The target is a DUF2188 domain-containing protein.

Target sequence: MTRTARIEPIKEETQESIIVSGWRVVDVTDPNGKREISRHETEPQAIEAARNYERETSSEPGSQPDDTQDYDGSELPRD

Starting antibody Fv, with its heavy chain (HC) and light chain (LC) each numbered sequentially: VH: EVKLQESGPSLVKPSQTLSLTCSVTGDSITRGLWSWIRQFPGNRLEYMGFVWGEEDSVYNPSLKSRISITRDTSKNQYYLDLNSVTTEDTAVYYCANYGLKYWGQGTTVTVSS VL: DIELTQSPATLSVTPGNSVSISCRASQSVTDSNGYKLLFWYQQKSHESPRLLIKYGSFLESGIPSRFSGSGSGTDFTLSINSVETEDLAVYFCQQYMRFPPTFGGGTKLEIK

Predicted structure:
């Protein structure tokens, strides 16, 4: 019913270094298996997507998905 | 409120390993990404790298062969090891969360014979 | 790496006057959704950096409203209206559009 999402950096091996190439949203509701939901260019895109995923999978109208704030804990501004 | 505090030696000899500890209170380090940053004489700031998850870390490529960032979740601490230091590694070292909102007070490390 | 170039390096102002600090990025720090991954910090002597402005223009909680940020793409500005003596500090821009995060070289604000 209610799903929990987190964001994670995407590592990319280039030449001889590992860098962050993007951010992914993972569903971590099942402790026995994470499931990748989406990939994004930037951290704020992934945060927004994680919040939307939790909102859309919530069974209660008006639920606030801020429980996904494990990434940096800050609210995202809107344009 | 998340608080971070650096600890470790203030003087390290060239060729040795610089080892620092960041103690975190007010949140679990198992949630989020945790960084080291340094500031050289003359104010220049350099992002060094971060750790998340079970020993997942990413480093600034400028430091990749010398740097290790690890964590101990039972102590709610994470660590910086910088190998083979020279006088050019003299700096103030900060721990911070990845978003660079919460910073420790910084610890000055001098590399000198 | 995205290089951030700040200007001026040093700025001297009489309290009550306004100033602007420029940060230019070597490539865009605005993502495809319009998020500006550009941040401003204040650092007073013997202190750690303090976050002032998030995402180009959003004031961090607890920061006085005389601080503001503007810009997009590669060109960004920190503005301080009616500078106060407590604003004596070095100011840095910072990006995390591309890893590694990088900082500008700093602008020292001096009070006359």
């Amino acid at each position: 019913m209610t799903r929990t999402a987190r964001i994670e950096p995407i590592k990319e091996e280039t030449q001889e270094s590992i860098i962050v190439s993007g951010w992914r949203v993972v569903d971590v509701t099942d402790p026995n298996g994470k499931r990748e939901i989406s990939r994004h260019e930037t951290e704020p895109q992934a945060i927004e997507a994680a919040r939307n995923y939790e909102r859309e999978t919530s069974s209660e109208p008006g639920s606030q998905p801020d429980d996904t704030q494990d990434y940096d804990g800050s609210e995202l501004p809107r344009d | 409120e998340v608080k971070l505090q650096e600890s470790g030696p203030s003087l390290v000899k060239p060729s040795q390993t610089l080892s620092l500890t960041c103690s975190v209170t007010g949140d679990s380090i198992t949630r989020g990404l945790w960084s080291w940053i340094r500031q050289f004489p003359g104010n220049r700031l350099e992002y060094m790298g971060f750790v998340w998850g079970e020993e997942d870390s990413v480093y600034n490529p400028s430091l990749k062969s010398r740097i290790s960032i690890t964590r101990d979740t039972s102590k709610n601490q994470y660590y910086l090891d910088l190998n083979s230091v020279t006088t050019e590694d003299t700096a103030v070292y900060y721990c911070a969360n990845y978003g660079l909102k919460y910073w420790g007070q910084g610890t000055t490390v001098t590399v000198s014979s | 790496d995205i290089e951030l170039t700040q200007s001026p390096a040093t700025l001297s102002v009489t309290p009550g006057n306004s100033v602007s600090i420029s940060c230019r990025a070597s490539q865009s720090v605005t993502d495809s959704n319009g998020y500006k991954l550009l941040f401003w910090y204040q650092q007073k002597s013997h202190e750690s950096p303090r976050l002032l402005i998030k995402y180009g223009s959003f004031l961090e909680s607890g920061i006085p409203s005389r601080f503001s940020g503007s810009g997009s793409g590669t060109d960004f500005t920190l503005s301080i209206n009616s500078v106060e003596t407590e604003d004596l500090a070095v100011y840095f821009c910072q990006q995390y559009m591309r890893f590694p995060p990088t900082f500008g070289g700093g602008t020292k604000l001096e009070i006359k």

Every structure here, and every gain, loss or tie, is computed rather than measured.

## Variant 1: LC 58

Q: What follows from mutating F to Y at LC position 58, in CDR-L2?

A: The calculation is indifferent, so the starting design remains the baseline. Either ring rests against target P77, and the added hydroxyl finds no new partner.

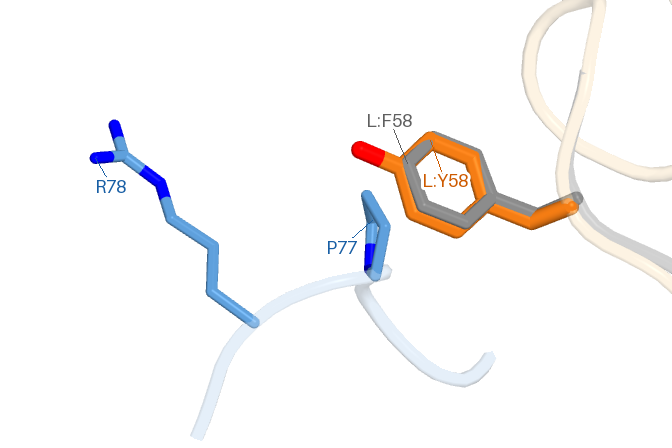
F to Y at LC position 58 near target P77 and R78, with the old side chain gray, the new one orange and the target blue. These views use one predicted model apiece and draw its polar contacts as dashes; a bond that most other predictions lack is treated as absent in the text.

## Variant 2: HC 56, LC 31 and 54

Q: What if we combine D to E at HC position 56, D to H at LC position 31 and K to R at LC position 54?

A: The calculation strongly disfavors this, and yields no reliable placement on the target. In the baseline, HC D56 and LC K54 only graze the target, whereas LC D31 in CDR-L1 packs against and hydrogen-bonds to target T42 and Q45. That makes the histidine the leading suspect, though it is not tested alone.

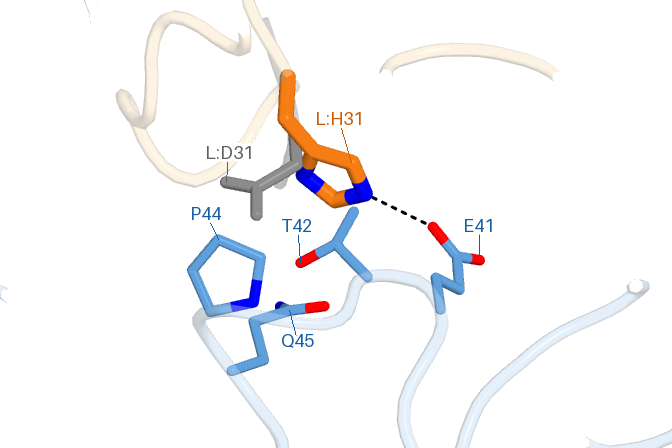
D to H at LC position 31, with target E41, T42, P44 and Q45.

## Variant 3: HC 99

Q: How does CDR-H3 respond to G to P at HC position 99?

A: The result is about even, and the baseline stays. Glycine has no lasting target contact, and proline merely brushes target E43, D70 and Y71. The loop appears to tolerate a stiffer backbone without profiting from it.

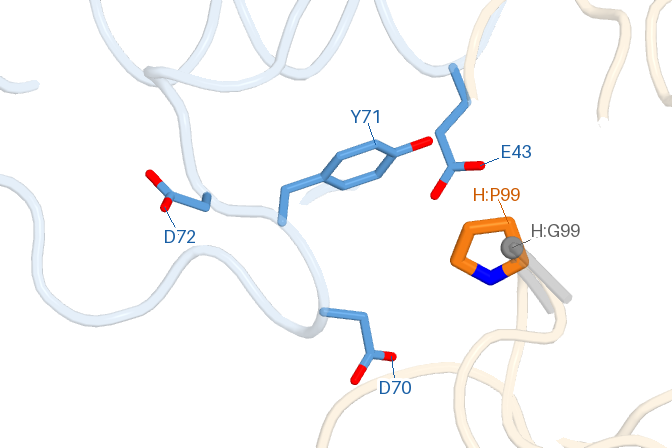
G to P at HC position 99, with target E43, D70, Y71 and D72.

## Variant 4: HC 33, LC 32 and 35

Q: What comes of L to T at HC position 33, S to D at LC position 32 and Y to V at LC position 35?

A: The set is heavily disfavored, with no dependable model of the complex. Beforehand, HC L33 lies against target P9 and W23, LC S32 hydrogen-bonds to target E41 and Q45, and LC Y35 covers target P44 and Q45 while bonding to E48. Valine cannot make that last bond, and aspartate would put negative charge beside target E41. Any of the three mutations could contribute.

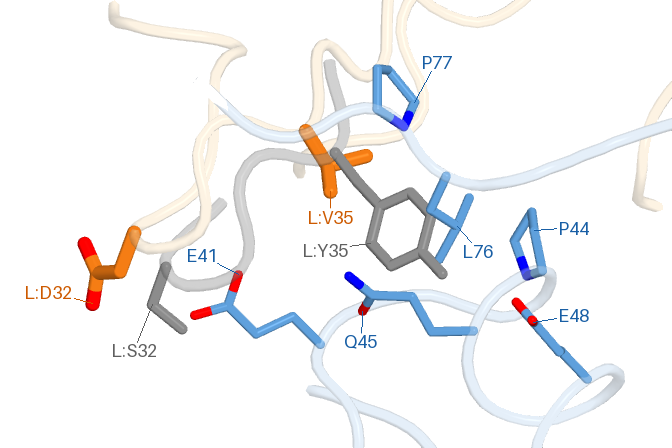
Y to V at LC position 35 and S to D at LC position 32, with target E41, P44, Q45 and E48.

## Variant 5: LC 31

Q: And D to L at LC position 31, on its own?

A: It is sharply disfavored by the calculation, which cannot settle on a pose. Leucine is close to aspartate in size, but its side chain cannot hydrogen-bond to target T42 or Q45. This spot at the start of a target helix seems to need a polar partner.

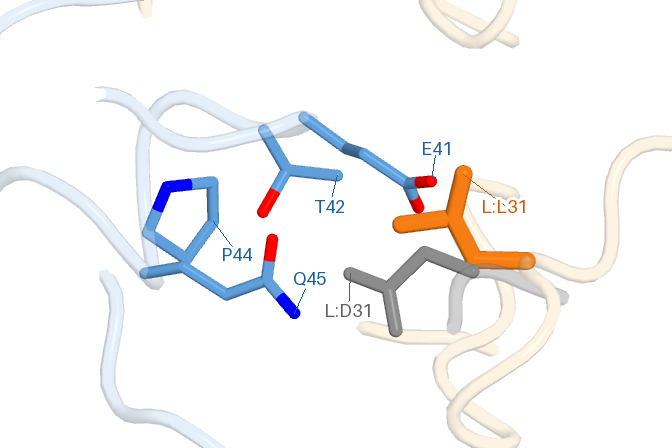
D to L at LC position 31, with target E41, T42, P44 and Q45.

## Variant 6: HC 31, 98 and 101, LC 32

Q: Take R to Q at HC position 31, Y to Q at HC position 98, K to G at HC position 101 and S to G at LC position 32. What do you expect?

A: The calculation disfavors them by a wide margin, and the pose is uncertain. HC R31 and K101 have no stable contacts to lose. Likelier causes are the removal of the HC Y98 ring from target W23 and E43, or of the LC S32 hydroxyl from target E41 and Q45. The new glycines may also loosen their loops.

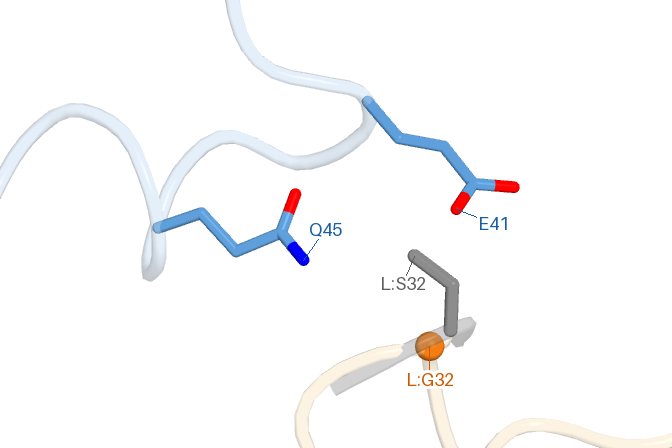
S to G at LC position 32, with target E41 and Q45.

## Variant 7: LC 99

Q: How does F to W at LC position 99, in CDR-L3, fare?

A: It is favored by the calculation and becomes the baseline. Both rings sit on target I19 and V20, and the larger indole plausibly covers this hydrophobic stretch of strand more fully. Elsewhere, HC L33 picks up a contact with target Y71.

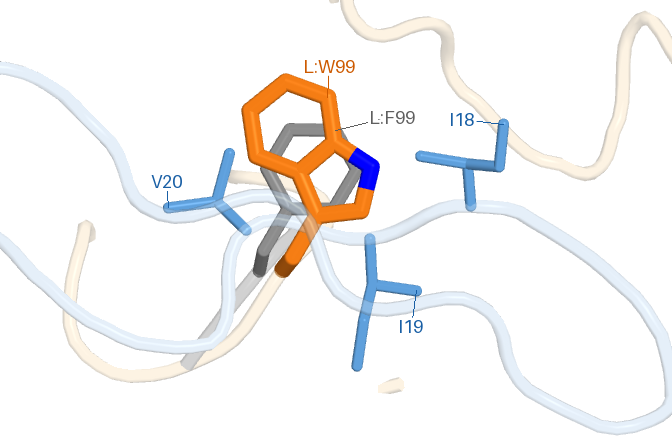
F to W at LC position 99, with target I18, I19 and V20.

## Variant 8: HC 33, LC 58, 98 and 99

Q: What about L to G at HC position 33, with F to E at LC position 58, R to T at LC position 98 and W to F at LC position 99?

A: This variant is disfavored. HC G33 gives up the packing against target P9 and W23. LC E58 still meets target P77 but brings its charge near E75, and LC T98 loses the arginine's salt bridge to target E41. Since the favored tryptophan is also undone, the cost may be shared.

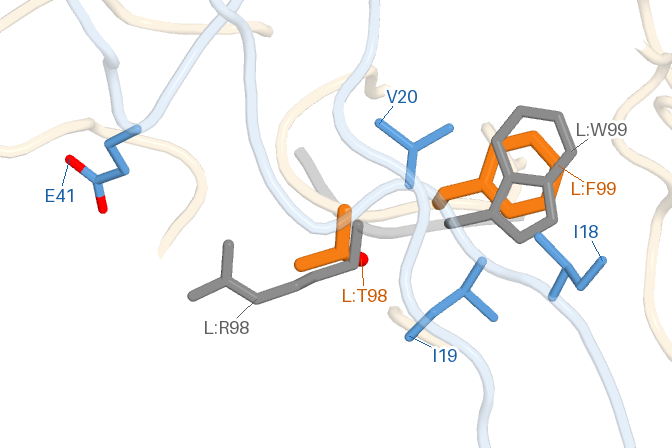
W to F at LC position 99 and R to T at LC position 98, with target I18, I19, V20 and E41.

## Variant 9: HC 33, 52 and 98, LC 99

Q: Where do L to G at HC position 33, W to F at HC position 52, Y to D at HC position 98 and W to F at LC position 99 leave us?

A: The calculation disfavors the combination. HC G33 loses touch with the target, and HC D98 trades packing on target W23 for a like charge near E43. HC F52 keeps target P9 while exchanging K11 for I7 and W23, and LC F99 stays on target I19 and V20. Every mutated side chain shrinks, so thinner packing is a reasonable guess.

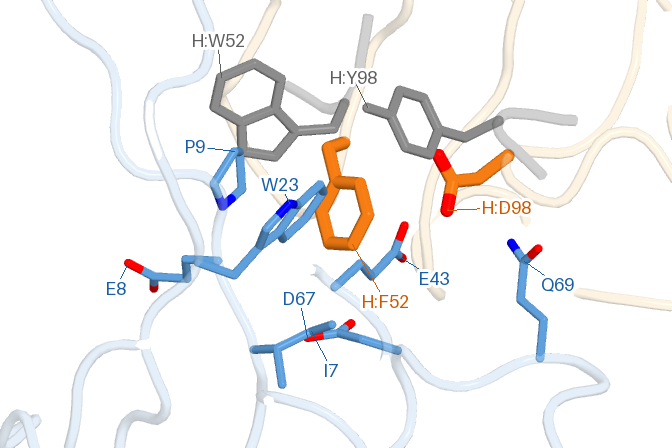
W to F at HC position 52 and Y to D at HC position 98, with target I7, P9, W23 and E43.

## Variant 10: HC 99, LC 31, 33 and 39

Q: Now try G to N at HC position 99, D to Y at LC position 31, N to Y at LC position 33 and F to Y at LC position 39. Which way does it go?

A: It is strongly disfavored. New hydrogen bonds do form, from HC N99 to target D72 and from LC Y31 to target E41, while LC position 39 stays out of contact. But the bonds from LC D31 to target T42 and Q45 vanish, as do the LC S32 bond and LC N33 packing at Q45. The new bonds apparently cannot replace the original CDR-L1 network.

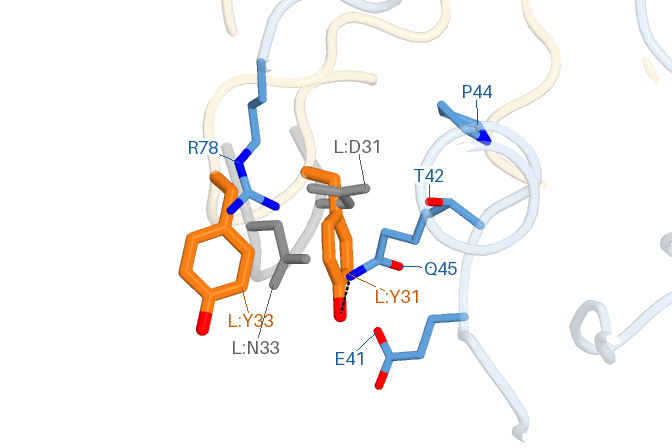
D to Y at LC position 31 and N to Y at LC position 33, with target E41, T42, P44 and Q45.

## Variant 11: HC 33, 50 and 57, LC 96

Q: What is the effect of L to Q at HC position 33, F to I at HC position 50, S to W at HC position 57 and Y to I at LC position 96?

A: The calculation favors this set, and all four mutations enter the baseline. HC Q33 keeps the packing on target P9 and W23 and adds a hydrogen bond to the backbone of I7, a natural job for an amide beside a strand. In CDR-H2, where serine hardly reaches target K11, HC W57 lies against K11 and I18 and makes a backbone hydrogen bond to K11.

HC I50 retains target P9 but loses V20, LC I96 skims target E43, and the salt bridge from HC D56 to target K11 disappears. The glutamine and tryptophan look helpful, but neither is isolated.

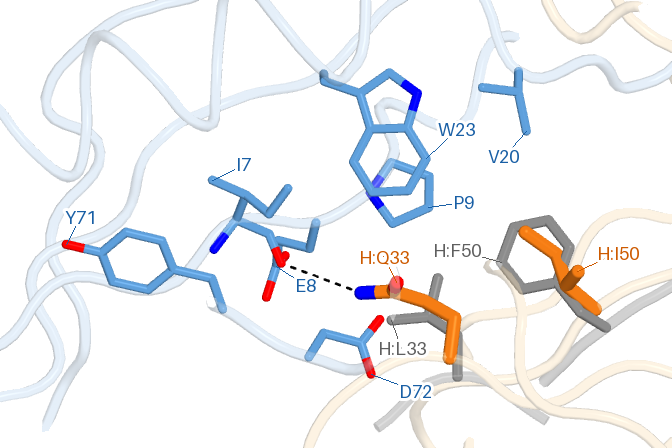
L to Q at HC position 33 and F to I at HC position 50, with target I7, P9, V20 and W23.

## Variant 12: HC 55

Q: What does a charge reversal, E to R at HC position 55, do in CDR-H2?

A: It is neither favored nor disfavored, and is not kept. Both residues make a backbone hydrogen bond to target K11, which may explain why the side chain matters little.

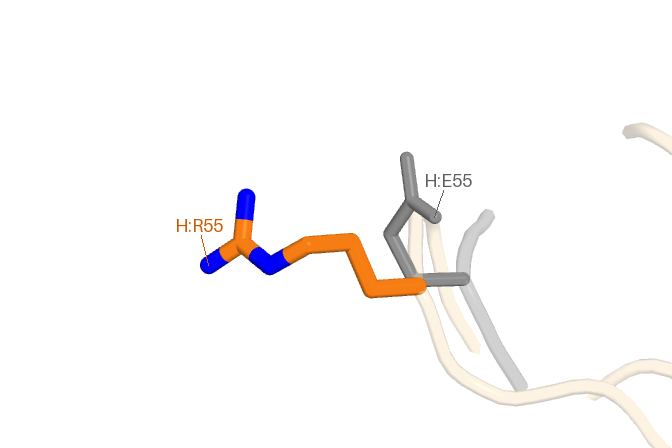
E to R at HC position 55, with no target residue near enough to draw.

## Variant 13: HC 58 and 59, LC 58

Q: How about V to R at HC position 58, Y to K at HC position 59 and F to L at LC position 58?

A: These are greatly disfavored by the calculation, and no trustworthy pose emerges. In the baseline, HC V58 nestles among target K11, I18, I19 and V20, HC Y59 grazes target I18, and LC F58 meets target P77. A long, positive arginine seems ill suited to a hydrophobic patch bordered by lysine, although the other mutations cannot be cleared.

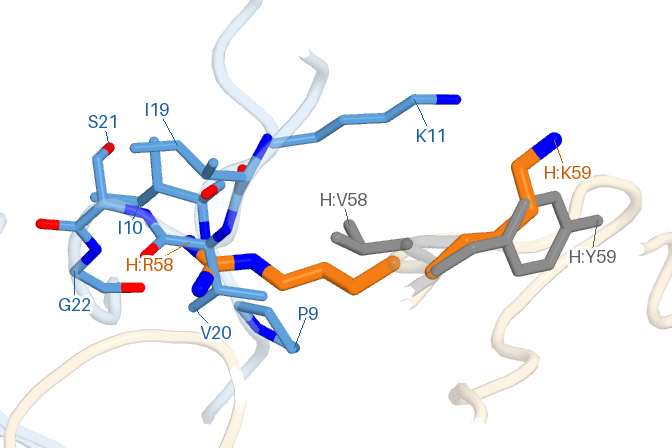
V to R at HC position 58 and Y to K at HC position 59, laid onto the earlier design's pose near target P9, K11, I19 and V20.

## Variant 14: HC 58, 98 and 101

Q: What happens with V to L at HC position 58, Y to T at HC position 98 and K to R at HC position 101?

A: The calculation heavily disfavors the trio. HC L58 keeps valine's partners, but HC I50 comes off target P9 and HC W57 stops packing on target K11, which HC W52 now meets. In CDR-H3, HC T98 scarcely reaches target W23 and leaves E43, while HC R101 loses the lysine's salt bridge to target E75. Even conservative exchanges can accompany a rearranged interface.

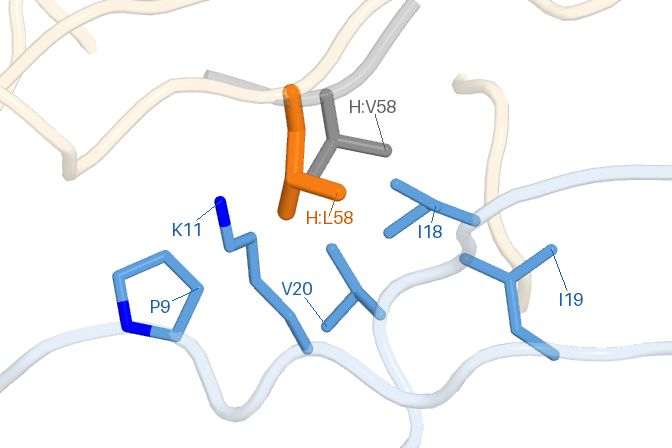
V to L at HC position 58, with target P9, K11, I18, I19 and V20.

## Variant 15: HC 30 and 98, LC 56

Q: Consider T to S at HC position 30, Y to E at HC position 98 and G to A at LC position 56. What is your guess?

A: The variant is favored, and all three mutations join the baseline. HC E98 preserves packing on target W23, though it sits near the like-charged E43. The other two positions have no persistent target contact before or after. HC R31 also approaches the positive target R6, and HC I50 loses target P9, so the contacts do not explain the gain.

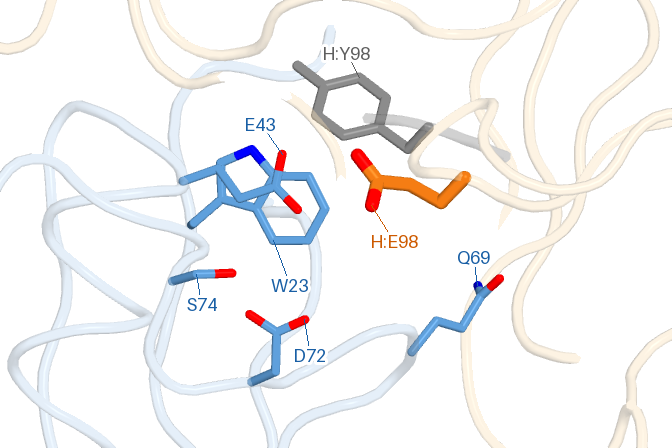
Y to E at HC position 98, with target W23, E43, Q69, D72 and S74.

## Variant 16: HC 31 and 52, LC 37

Q: What results from R to L at HC position 31, W to P at HC position 52 and L to I at LC position 37?

A: The design is strongly disfavored and cannot be placed with confidence. Removing HC R31 should ease repulsion from target R6. However, proline removes the HC W52 ring from target E8 and P9 and may distort CDR-H2, while isoleucine could disturb the fit of LC L37 against target T42 and P44.

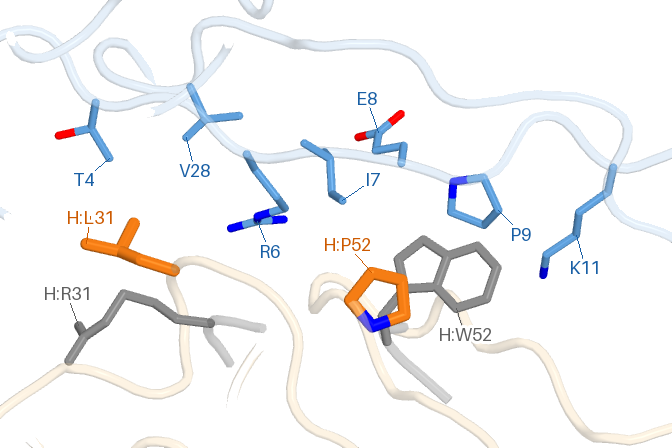
W to P at HC position 52 and R to L at HC position 31, with target R6, I7, E8 and P9.

## Variant 17: LC 54

Q: What does K to R at LC position 54, in the framework, do alone?

A: The calculation returns a near tie, and lysine stays. It lightly touches target D72 and E75, and arginine just reaches E75. Keeping the charge at this peripheral site seems to change little.

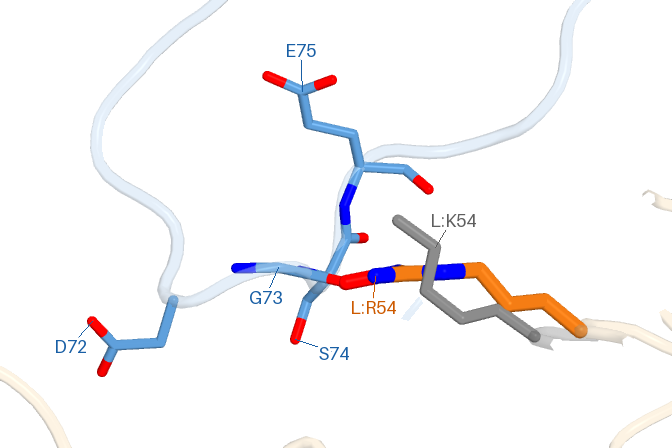
K to R at LC position 54, with target D72, G73, S74 and E75.

## Variant 18: HC 52, LC 35 and 58

Q: How do W to N at HC position 52, Y to I at LC position 35 and F to M at LC position 58 compare with the baseline?

A: They are disfavored by a large margin. HC N52 bonds to the backbone of target I7, but the tryptophan's packing is gone, and HC Q33 loses its own hold on target I7 and P9. LC I35 touches target L76 and R78, giving up P44, Q45, P77 and the bond to E48. LC M58 still meets target P77, so the other two lost rings are the likelier causes.

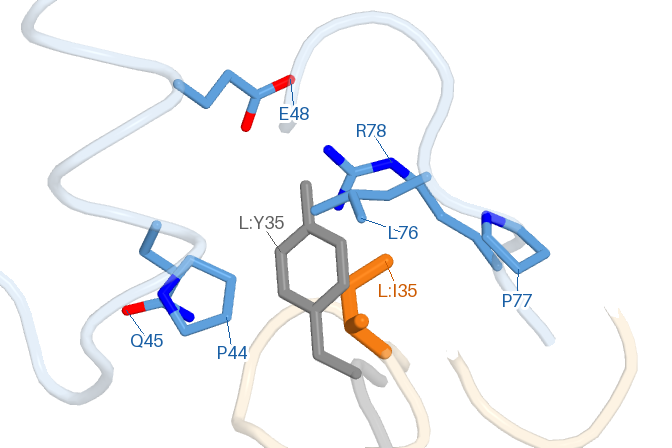
Y to I at LC position 35, with target P44, Q45, E48, L76, P77 and R78.

## What the target wants

The best design is variant 15, which also carries the mutations of variants 7 and 11. The calculation strongly favors it over the start and models its interface with confidence.

Final sequence: VH: EVKLQESGPSLVKPSQTLSLTCSVTGDSISRGQWSWIRQFPGNRLEYMGIVWGEEDWVYNPSLKSRISITRDTSKNQYYLDLNSVTTEDTAVYYCANEGLKYWGQGTTVTVSS VL: DIELTQSPATLSVTPGNSVSISCRASQSVTDSNGYKLLFWYQQKSHESPRLLIKYASFLESGIPSRFSGSGSGTDFTLSINSVETEDLAVYFCQQIMRWPPTFGGGTKLEIK

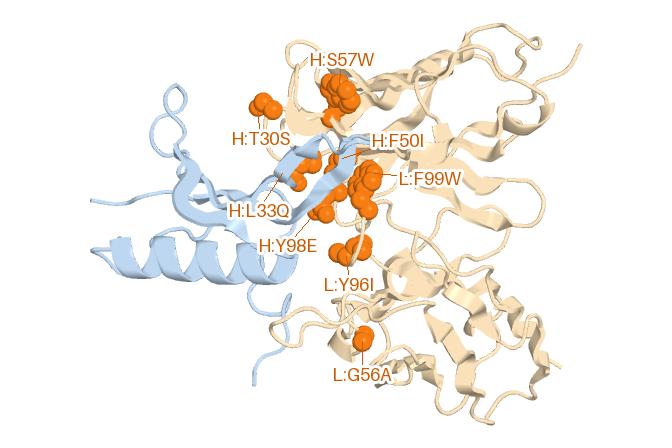
The final complex, with the target pale blue, the binder pale orange and side chains that differ from the start as orange spheres.

Around the target helix, the predictions favor small polar side chains: LC D31 and S32, hydrogen-bonding across target E41, T42 and Q45. Beside them, LC Y35 offers a ring for target P44, L76 and P77 and a hydroxyl for E48.

Along the target strands, they favor broad rings and snug hydrophobic packing. LC W99 on target I19 and V20 is the only gain traced to a single mutation. The favored design also has HC W52 on target E8 and P9, HC W57 on target K11 and I18, and compact HC V58 against target I18 to V20. HC Q33 and E98 both reach target W23, with the glutamine also bonding to the target backbone.

The predictions argue most directly against leucine at LC position 31. With less certainty, because the mutations come in groups, they discourage rings at that position, replacing LC S32, shrinking LC Y35 or HC W52, enlarging HC V58, and short side chains at HC positions 33 and 98.